User: What is the target?

Advisor: The phosphatase-like domain of a bacterial beta-lactamase hydrolase-like protein.

User: Here is its sequence: MSNTKKVSEDLSAAGQPTPEELKQAAQEGFKSVLNLRSPDEPGFLSDEQQQAQAAGLQYANIPLKPSEANQELTEAAIQEIENLPKPILIHCAAGARAGGIALISNAISEGLTYEEISQKAQELGFNLEQPHLKQFLLEKYIAKQAEKS

And the starting 69-residue minibinder: GEEEEVEFENIEEFTDFFFRQLERGFRERRRRGGGRNRRRAREDEERFLRRMARLYRRFKRQLRRRAAQ

The two are predicted to dock like this:
């Protein structure tokens, strides 16, 4: 699959897969697909759920518009990752949204320090400058510190 | 450590400040050769997070006061 990056053993991030690429993902051992594209986004494939299920993949859609992404949708995407059978192929149009979400989810589940997150983002070529992702991390770090006091 | 000149209009500004300070500390530690000590790195991050939690609570109080006006 083009532009696919493995974030962890459980999570990979990609741009929009074709039906053939969904079939290939199932053959490679993926169990589910998380689509972050919005139904009104140009190029959204309304039949992707049917194509993923036909390939043997569980499907979920959490619409995360690039210009309107927010805390609630970010949390929803991360919660869906926790519920989906793994490994998950997370995708959007070009892969940038998927990469950010996958990295944040992986960082939370493994308890990574910010230094570890930053190094991993740099190695994978992901950019953590999106405000909603940084805000989500900030709140998780602050909440974790409050539990220790 | 109180920085009197740092005020935040919104959560986005606080968030940007938080991560710039965190990354600055990370770069300074590596410049001094301490970046390979994982125990010290975690202790430094915890100290930073305690400081930031205090600033965050102060910022939230300021937001509540403005919303009540």
């Amino acid at each position: 699959m083009s532009n696919t990056k493995k974030v962890s053993e459980d999570l990979s991030a990609a741009g929009q897969p074709t039906p053939e690429e969904l079939k290939q993902a199932a053959q490679e051992g993926f169990k589910s697909v998380l689509n972050l594209r919005s139904p009104d986004e140009p190029g959204f494939l309304s039949d992707e759920q049917q194509q993923a299920q036909a390939a043997g993949l569980q499907y979920a859609n959490i619409p995360l518009k690039p210009s309107e992404a927010n805390q609630e949708l970010t949390e929803a995407a991360i919660q869906e990752i926790e519920n989906l059978p793994k490994p998950i192929l997370i995708h959007c149009a070009a892969g940038a949204r998927a990469g950010g979400i996958a990295l944040i989810s992986n960082a939370i589940s493994e308890g990574l320090t910010y230094e570890e997150i930053s190094q991993k983002a740099q190695e994978l070529g992901f950019n953590l400058e999106q405000p909603h992702l940084k805000q989500f991390l900030l709140e998780k770090y602050i909440a974790k510190q409050a539990e220790k006091s | 450590g109180e920085e009197e000149e740092v005020e935040f209009e919104n959560i986005e500004e606080f968030t940007d400040f938080f991560f710039r300070q965190l990354e600055r500390g990370f770069r300074e530690r590596r410049r001094r050769g301490g970046g390979r000590n994982r125990r010290r790195a975690r202790e430094d991050e915890e100290r930073f997070l305690r400081r930031m939690a205090r600033l965050y609570r102060r910022f939230k109080r300021q937001l509540r006061r403005r919303a009540a006006q």

Where do they meet?

Advisor: Two binder helices cover a mostly helical site, with hydrophobic Y114, L137, L138, Y141 and I142 bordered by charged E115, E116, K134 and K148. Residues numbered above 100 are the target's; the others we discuss are the binder's. All structures and outcomes here come from computer prediction, not laboratory measurement.

User: The starting design is our baseline. In the second helix, E45 rests against T113 and hydrogen-bonds to the Y114 backbone. Is predicted binding gained or reduced with E45D?

Advisor: Greatly reduced. No reliable pose emerges. Aspartate is one carbon shorter and probably cannot reach that backbone.

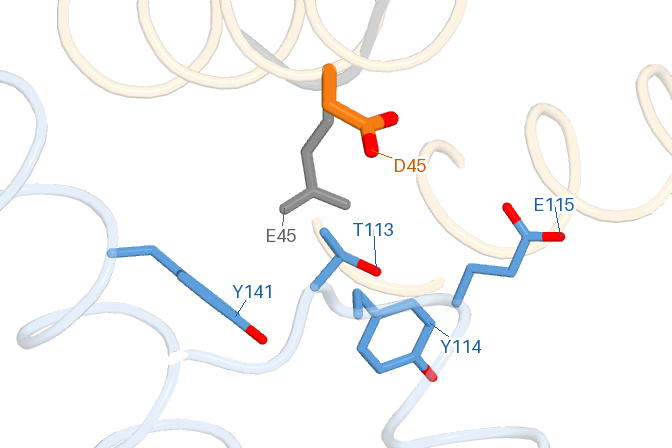
E45D laid onto the starting pose near T113 and Y114, with the old side chain gray, the new one orange and target residues blue. The close-ups each come from a single predicted structure, whose polar contacts are dashed; the text goes by what most predictions agree on, which may be fewer bonds.

User: In the first helix, F26 lies against E115. Would F26V be predicted to bind weaker than the baseline, or stronger?

Advisor: Stronger, most likely, so it becomes the baseline. Valine still touches E115, while E23 and E45 now pack against Y114 and A53 meets I142, though F19 loses L138. The smaller side chain may let the helices settle closer.

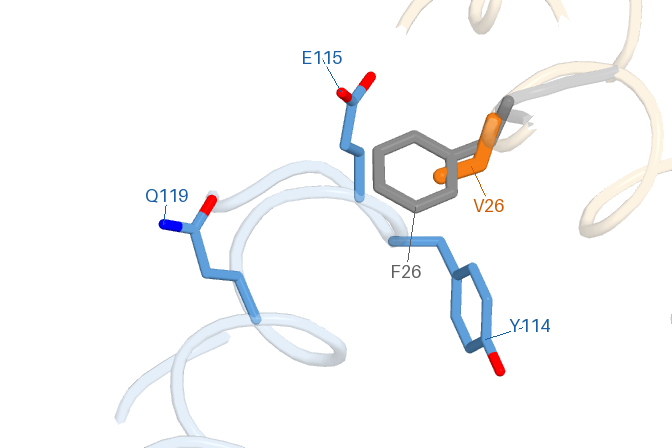
F26V with target Y114, E115 and Q119.

User: L49, in the second helix, sits against Y141 and Q145. Should L49G bind worse in the model?

Advisor: Yes, far worse. Glycine hardly reaches either, and contacts shift along the first helix. It likely leaves a hole and makes its own helix floppier.

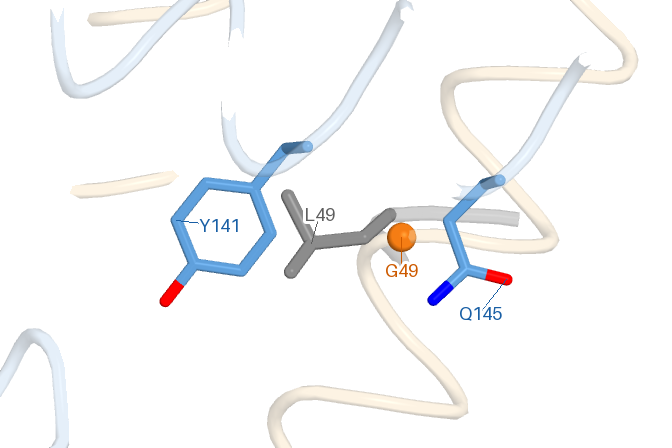
L49G with target Y141 and Q145.

User: G34, in the connecting loop, has no lasting target contact. Suppose we introduce G34L: what happens to predicted binding?

Advisor: Probably little change, so the baseline stays. Leucine finds no partner either, presumably being too far from the target.

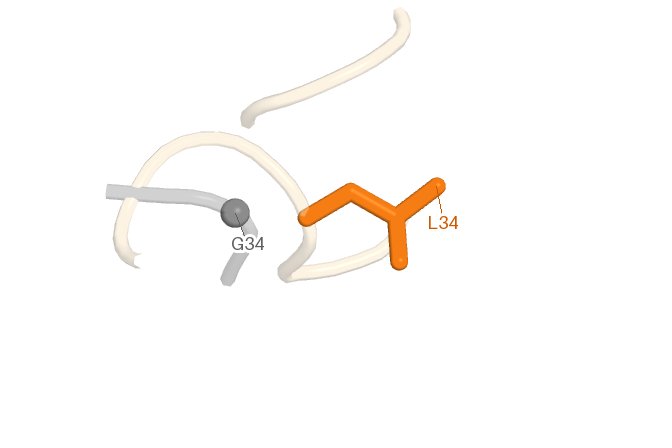
G34L, with no target residue near enough to draw.

User: Back to L49, against Y141 and Q145. Is computed binding gained or reduced with L49W?

Advisor: Sharply reduced, and the binder cannot be placed with confidence. Tryptophan is probably too bulky for this space.

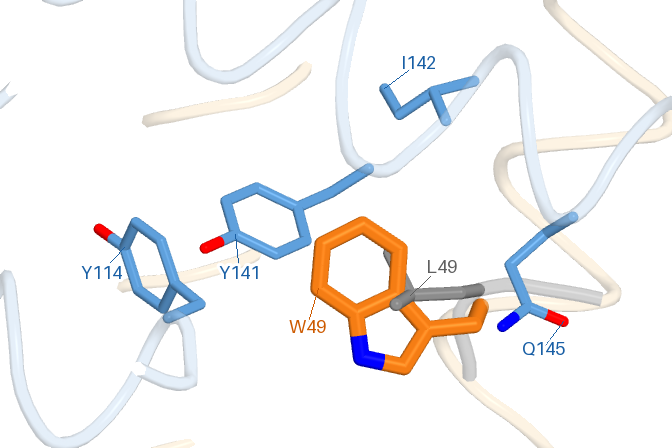
L49W with target Y114, Y141, I142 and Q145.

User: This round changes that same leucine and nearby M52, which only grazes I142. Is L49I/M52P expected to bind weaker or stronger?

Advisor: Much weaker, most likely, with no dependable pose. Proline disrupts helices, making it the likelier cause, but this round cannot separate the edits.

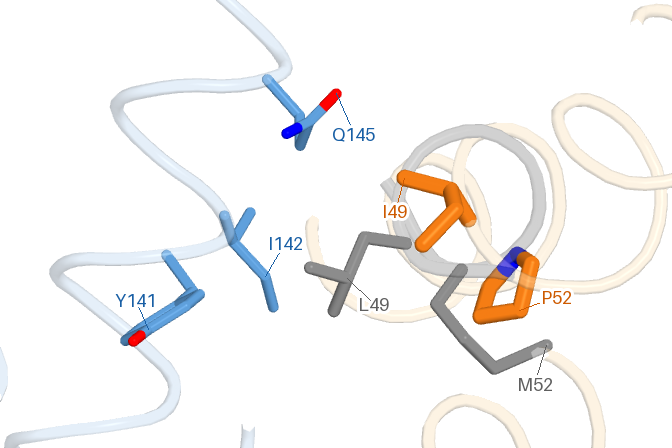
L49I/M52P with target Y141, I142 and Q145.

User: R30, in the first helix, just brushes E115, Q119 and Q122. Should we expect R30L to bind worse?

Advisor: Yes, worse than the baseline. Leucine brushes only E115. Such faint contacts explain little, though a positive charge may help near that glutamate.

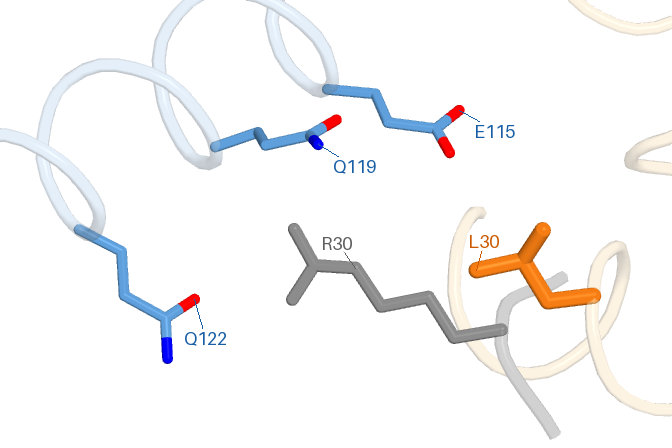
R30L with target E115, Q119 and Q122.

User: R50, in the second helix, has only a light touch on Q145 in this baseline. What would R50Y do to modelled binding?

Advisor: It would probably weaken. Tyrosine actually packs more fully against Q145, so the contacts don't explain the decline.

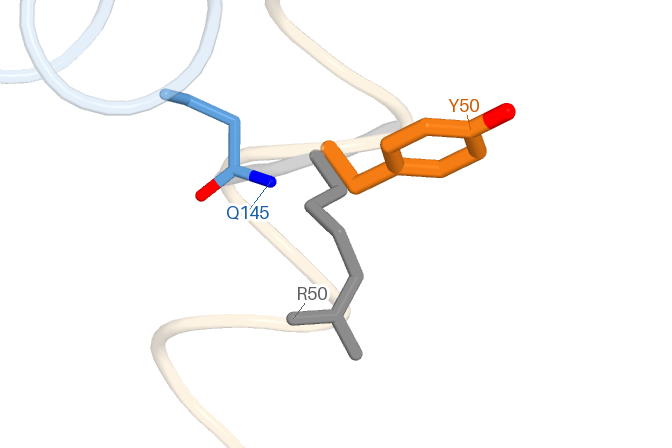
R50Y with target Q145.

User: E45 now packs against T113 and Y114, and holds the Y114 backbone. Is predicted binding gained or reduced with E45Q?

Advisor: Gained, making F26V/E45Q the baseline. Glutamine keeps the T113 contact and the hydrogen bond. Elsewhere, F19 regains L138, R50 settles onto Q145, and E23 forms a salt bridge with K134. Keeping the length while shedding the charge plausibly suits a spot near acidic E115 and E116.

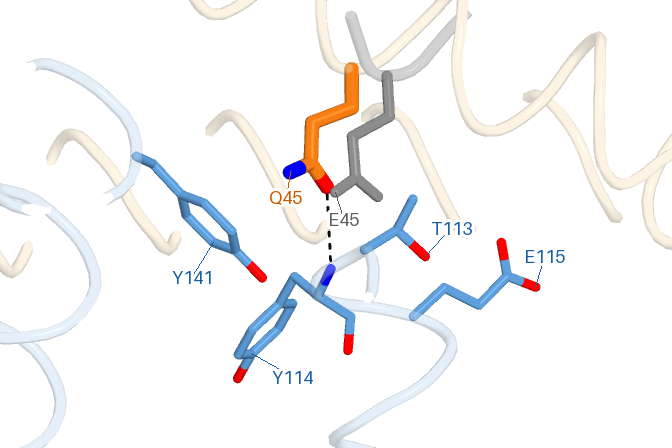
E45Q with target T113, Y114, E115 and Y141.

User: R29, in the first helix, forms a salt bridge with E115, as does E46, in the second, with K148. Would R29K/E46N be predicted weaker or stronger?

Advisor: Far weaker, most likely; no convincing pose appears. Lysine has less reach than arginine, and asparagine lacks glutamate's charge. Both bridges could suffer, but neither edit can be singled out.

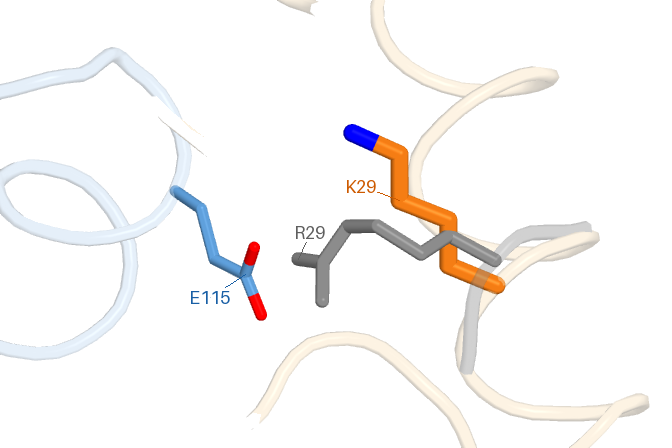
R29K laid onto the baseline's pose near target E115.

User: Q45 touches T113 and bonds to the Y114 backbone. Should Q45T bind worse in the model?

Advisor: Yes, much worse. Threonine makes no stable target contact, and the salt bridges from E23 to K134 and R38 to E116 disappear. Like aspartate, it seems too short.

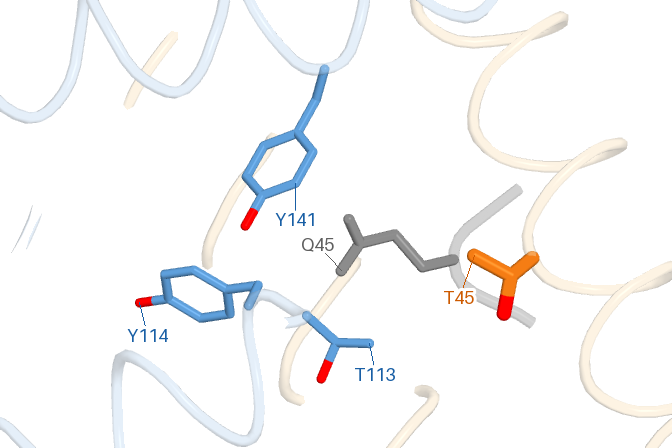
Q45T with target T113, Y114 and Y141.

User: V26 rests on E115. Suppose it becomes V26T: what happens to expected binding?

Advisor: It would probably weaken a great deal. Threonine still touches E115, though E23 loses its bridge to K134. Since the shapes are alike, the cost may lie in partly burying a hydroxyl where a methyl sat.

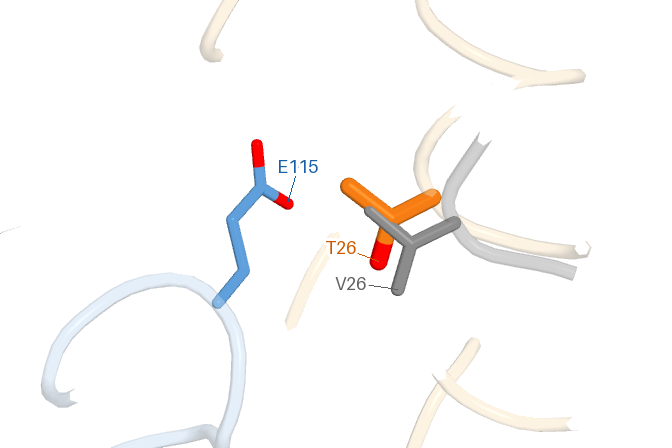
V26T with target E115.

User: L49 still lies against Y141 and Q145. Is predicted binding gained or reduced with L49H?

Advisor: Heavily reduced, with no trustworthy pose. A flat, polar ring is probably a poor substitute for a flexible hydrocarbon here.

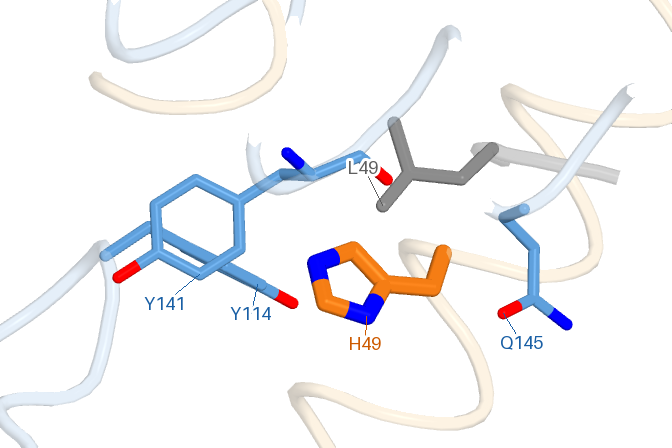
L49H with target Y114, Y141 and Q145.

User: F19, in the first helix, nestles among Y114, K134, L137 and L138. Would F19W be modelled as weaker or stronger?

Advisor: Probably neither; roughly equal, so the baseline stands. Tryptophan keeps those partners, reaches Y141 and hydrogen-bonds to the K134 backbone, while E23 loses its salt bridge. There seems to be room for a larger ring, but extra contacts need not bring a gain.

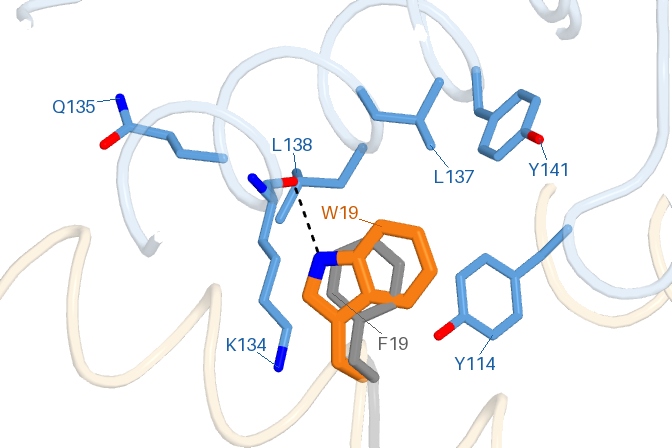
F19W with target Y114, K134, L137, L138 and Y141.

User: R29 pairs with E115. Should we expect R29Q to bind worse?

Advisor: Yes, far worse. Glutamine has no consistent target contact, and the bridge from E23 to K134 also goes. Shorter and uncharged, it apparently cannot replace arginine's pairing with glutamate.

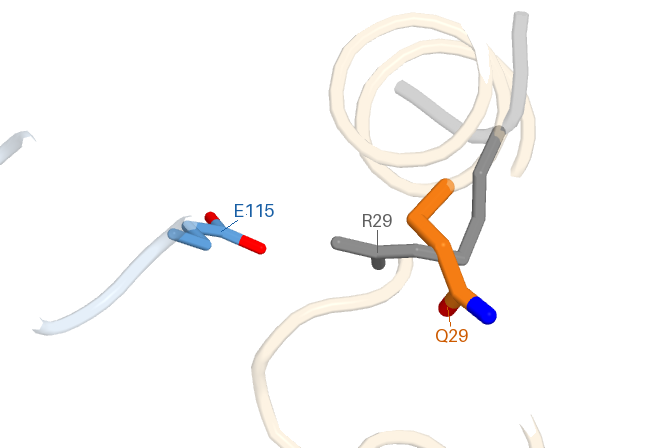
R29Q with target E115.

User: E23, in the first helix, hydrogen-bonds to and packs against Y114, bridges to K134, and sits near the like charge of E129. What would E23I do to computed binding?

Advisor: It would probably weaken severely, and the pose becomes uncertain. Isoleucine removes the possible repulsion but can form neither polar bond, which is likely the greater loss.

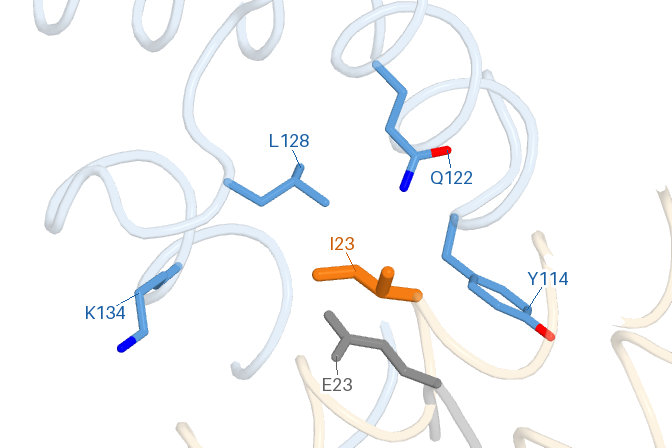
E23I with target Y114, Q122, L128 and K134.

User: T15, in the first helix, touches K134, Q135 and L138, while L49 touches Y141 and Q145. Is predicted binding gained or reduced with T15V/L49I?

Advisor: Gained, so both edits are kept. V15 touches K134 and Q135 but not L138, and I49 adds I142 to leucine's partners. Better hydrophobic packing may be responsible, though neither edit can take sole credit. E23 loses its bridge to K134, so that pairing looks dispensable. Isoleucine's acceptance here also points toward proline as the problem in L49I/M52P.

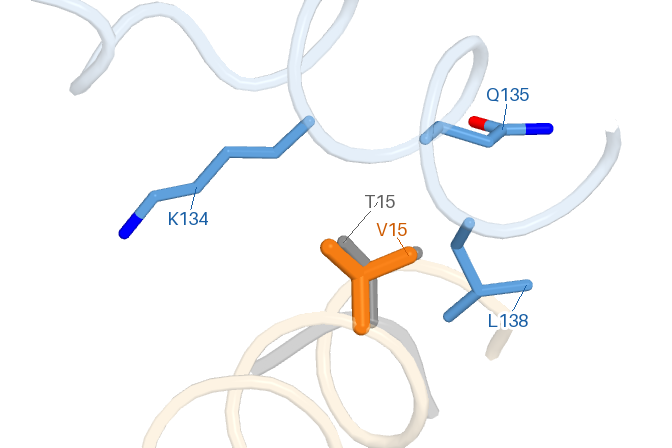
T15V with target K134, Q135 and L138.

User: Which design is best overall?

Advisor: T15V/F26V/E45Q/L49I, which has a confidently modelled interface and is predicted to bind far better than the start.

Its sequence is: GEEEEVEFENIEEFVDFFFRQLERGVRERRRRGGGRNRRRAREDQERFIRRMARLYRRFKRQLRRRAAQ

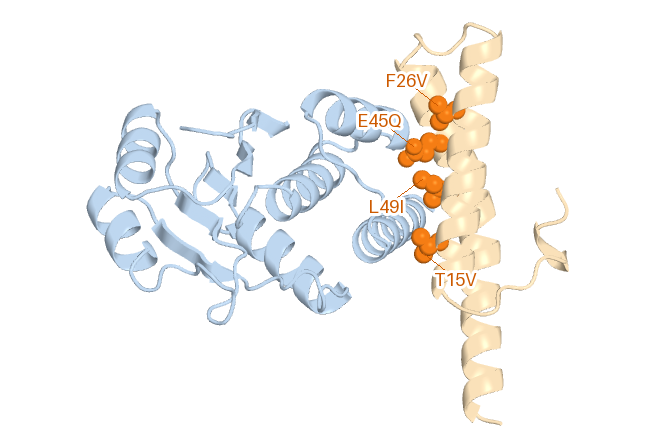
The final complex, with the target pale blue, the binder pale orange and side chains that differ from the start as orange spheres.

User: So what does this target want from a binder?

Advisor: The predictions favor a hydrophobic center, with an aromatic ring at 19 among Y114, L137 and L138, and leucine or isoleucine at 49 against Y141 and Q145. They prefer small, nonpolar valine at 26. Valine at 15 is supported only together with I49. F14, F18, L22 and Y56 add packing, but were never varied.

Around that center, they favor long polar side chains: glutamine at 45 for the Y114 backbone, glutamate at 23 for Y114, and arginines at 29 and 30 for E115. R50 is best kept, and probably so is E46, opposite K148.

They argue against short side chains at 45, glycine, tryptophan or histidine at 49, threonine at 26, isoleucine at 23, losing the charge at 29, and probably proline within the second helix.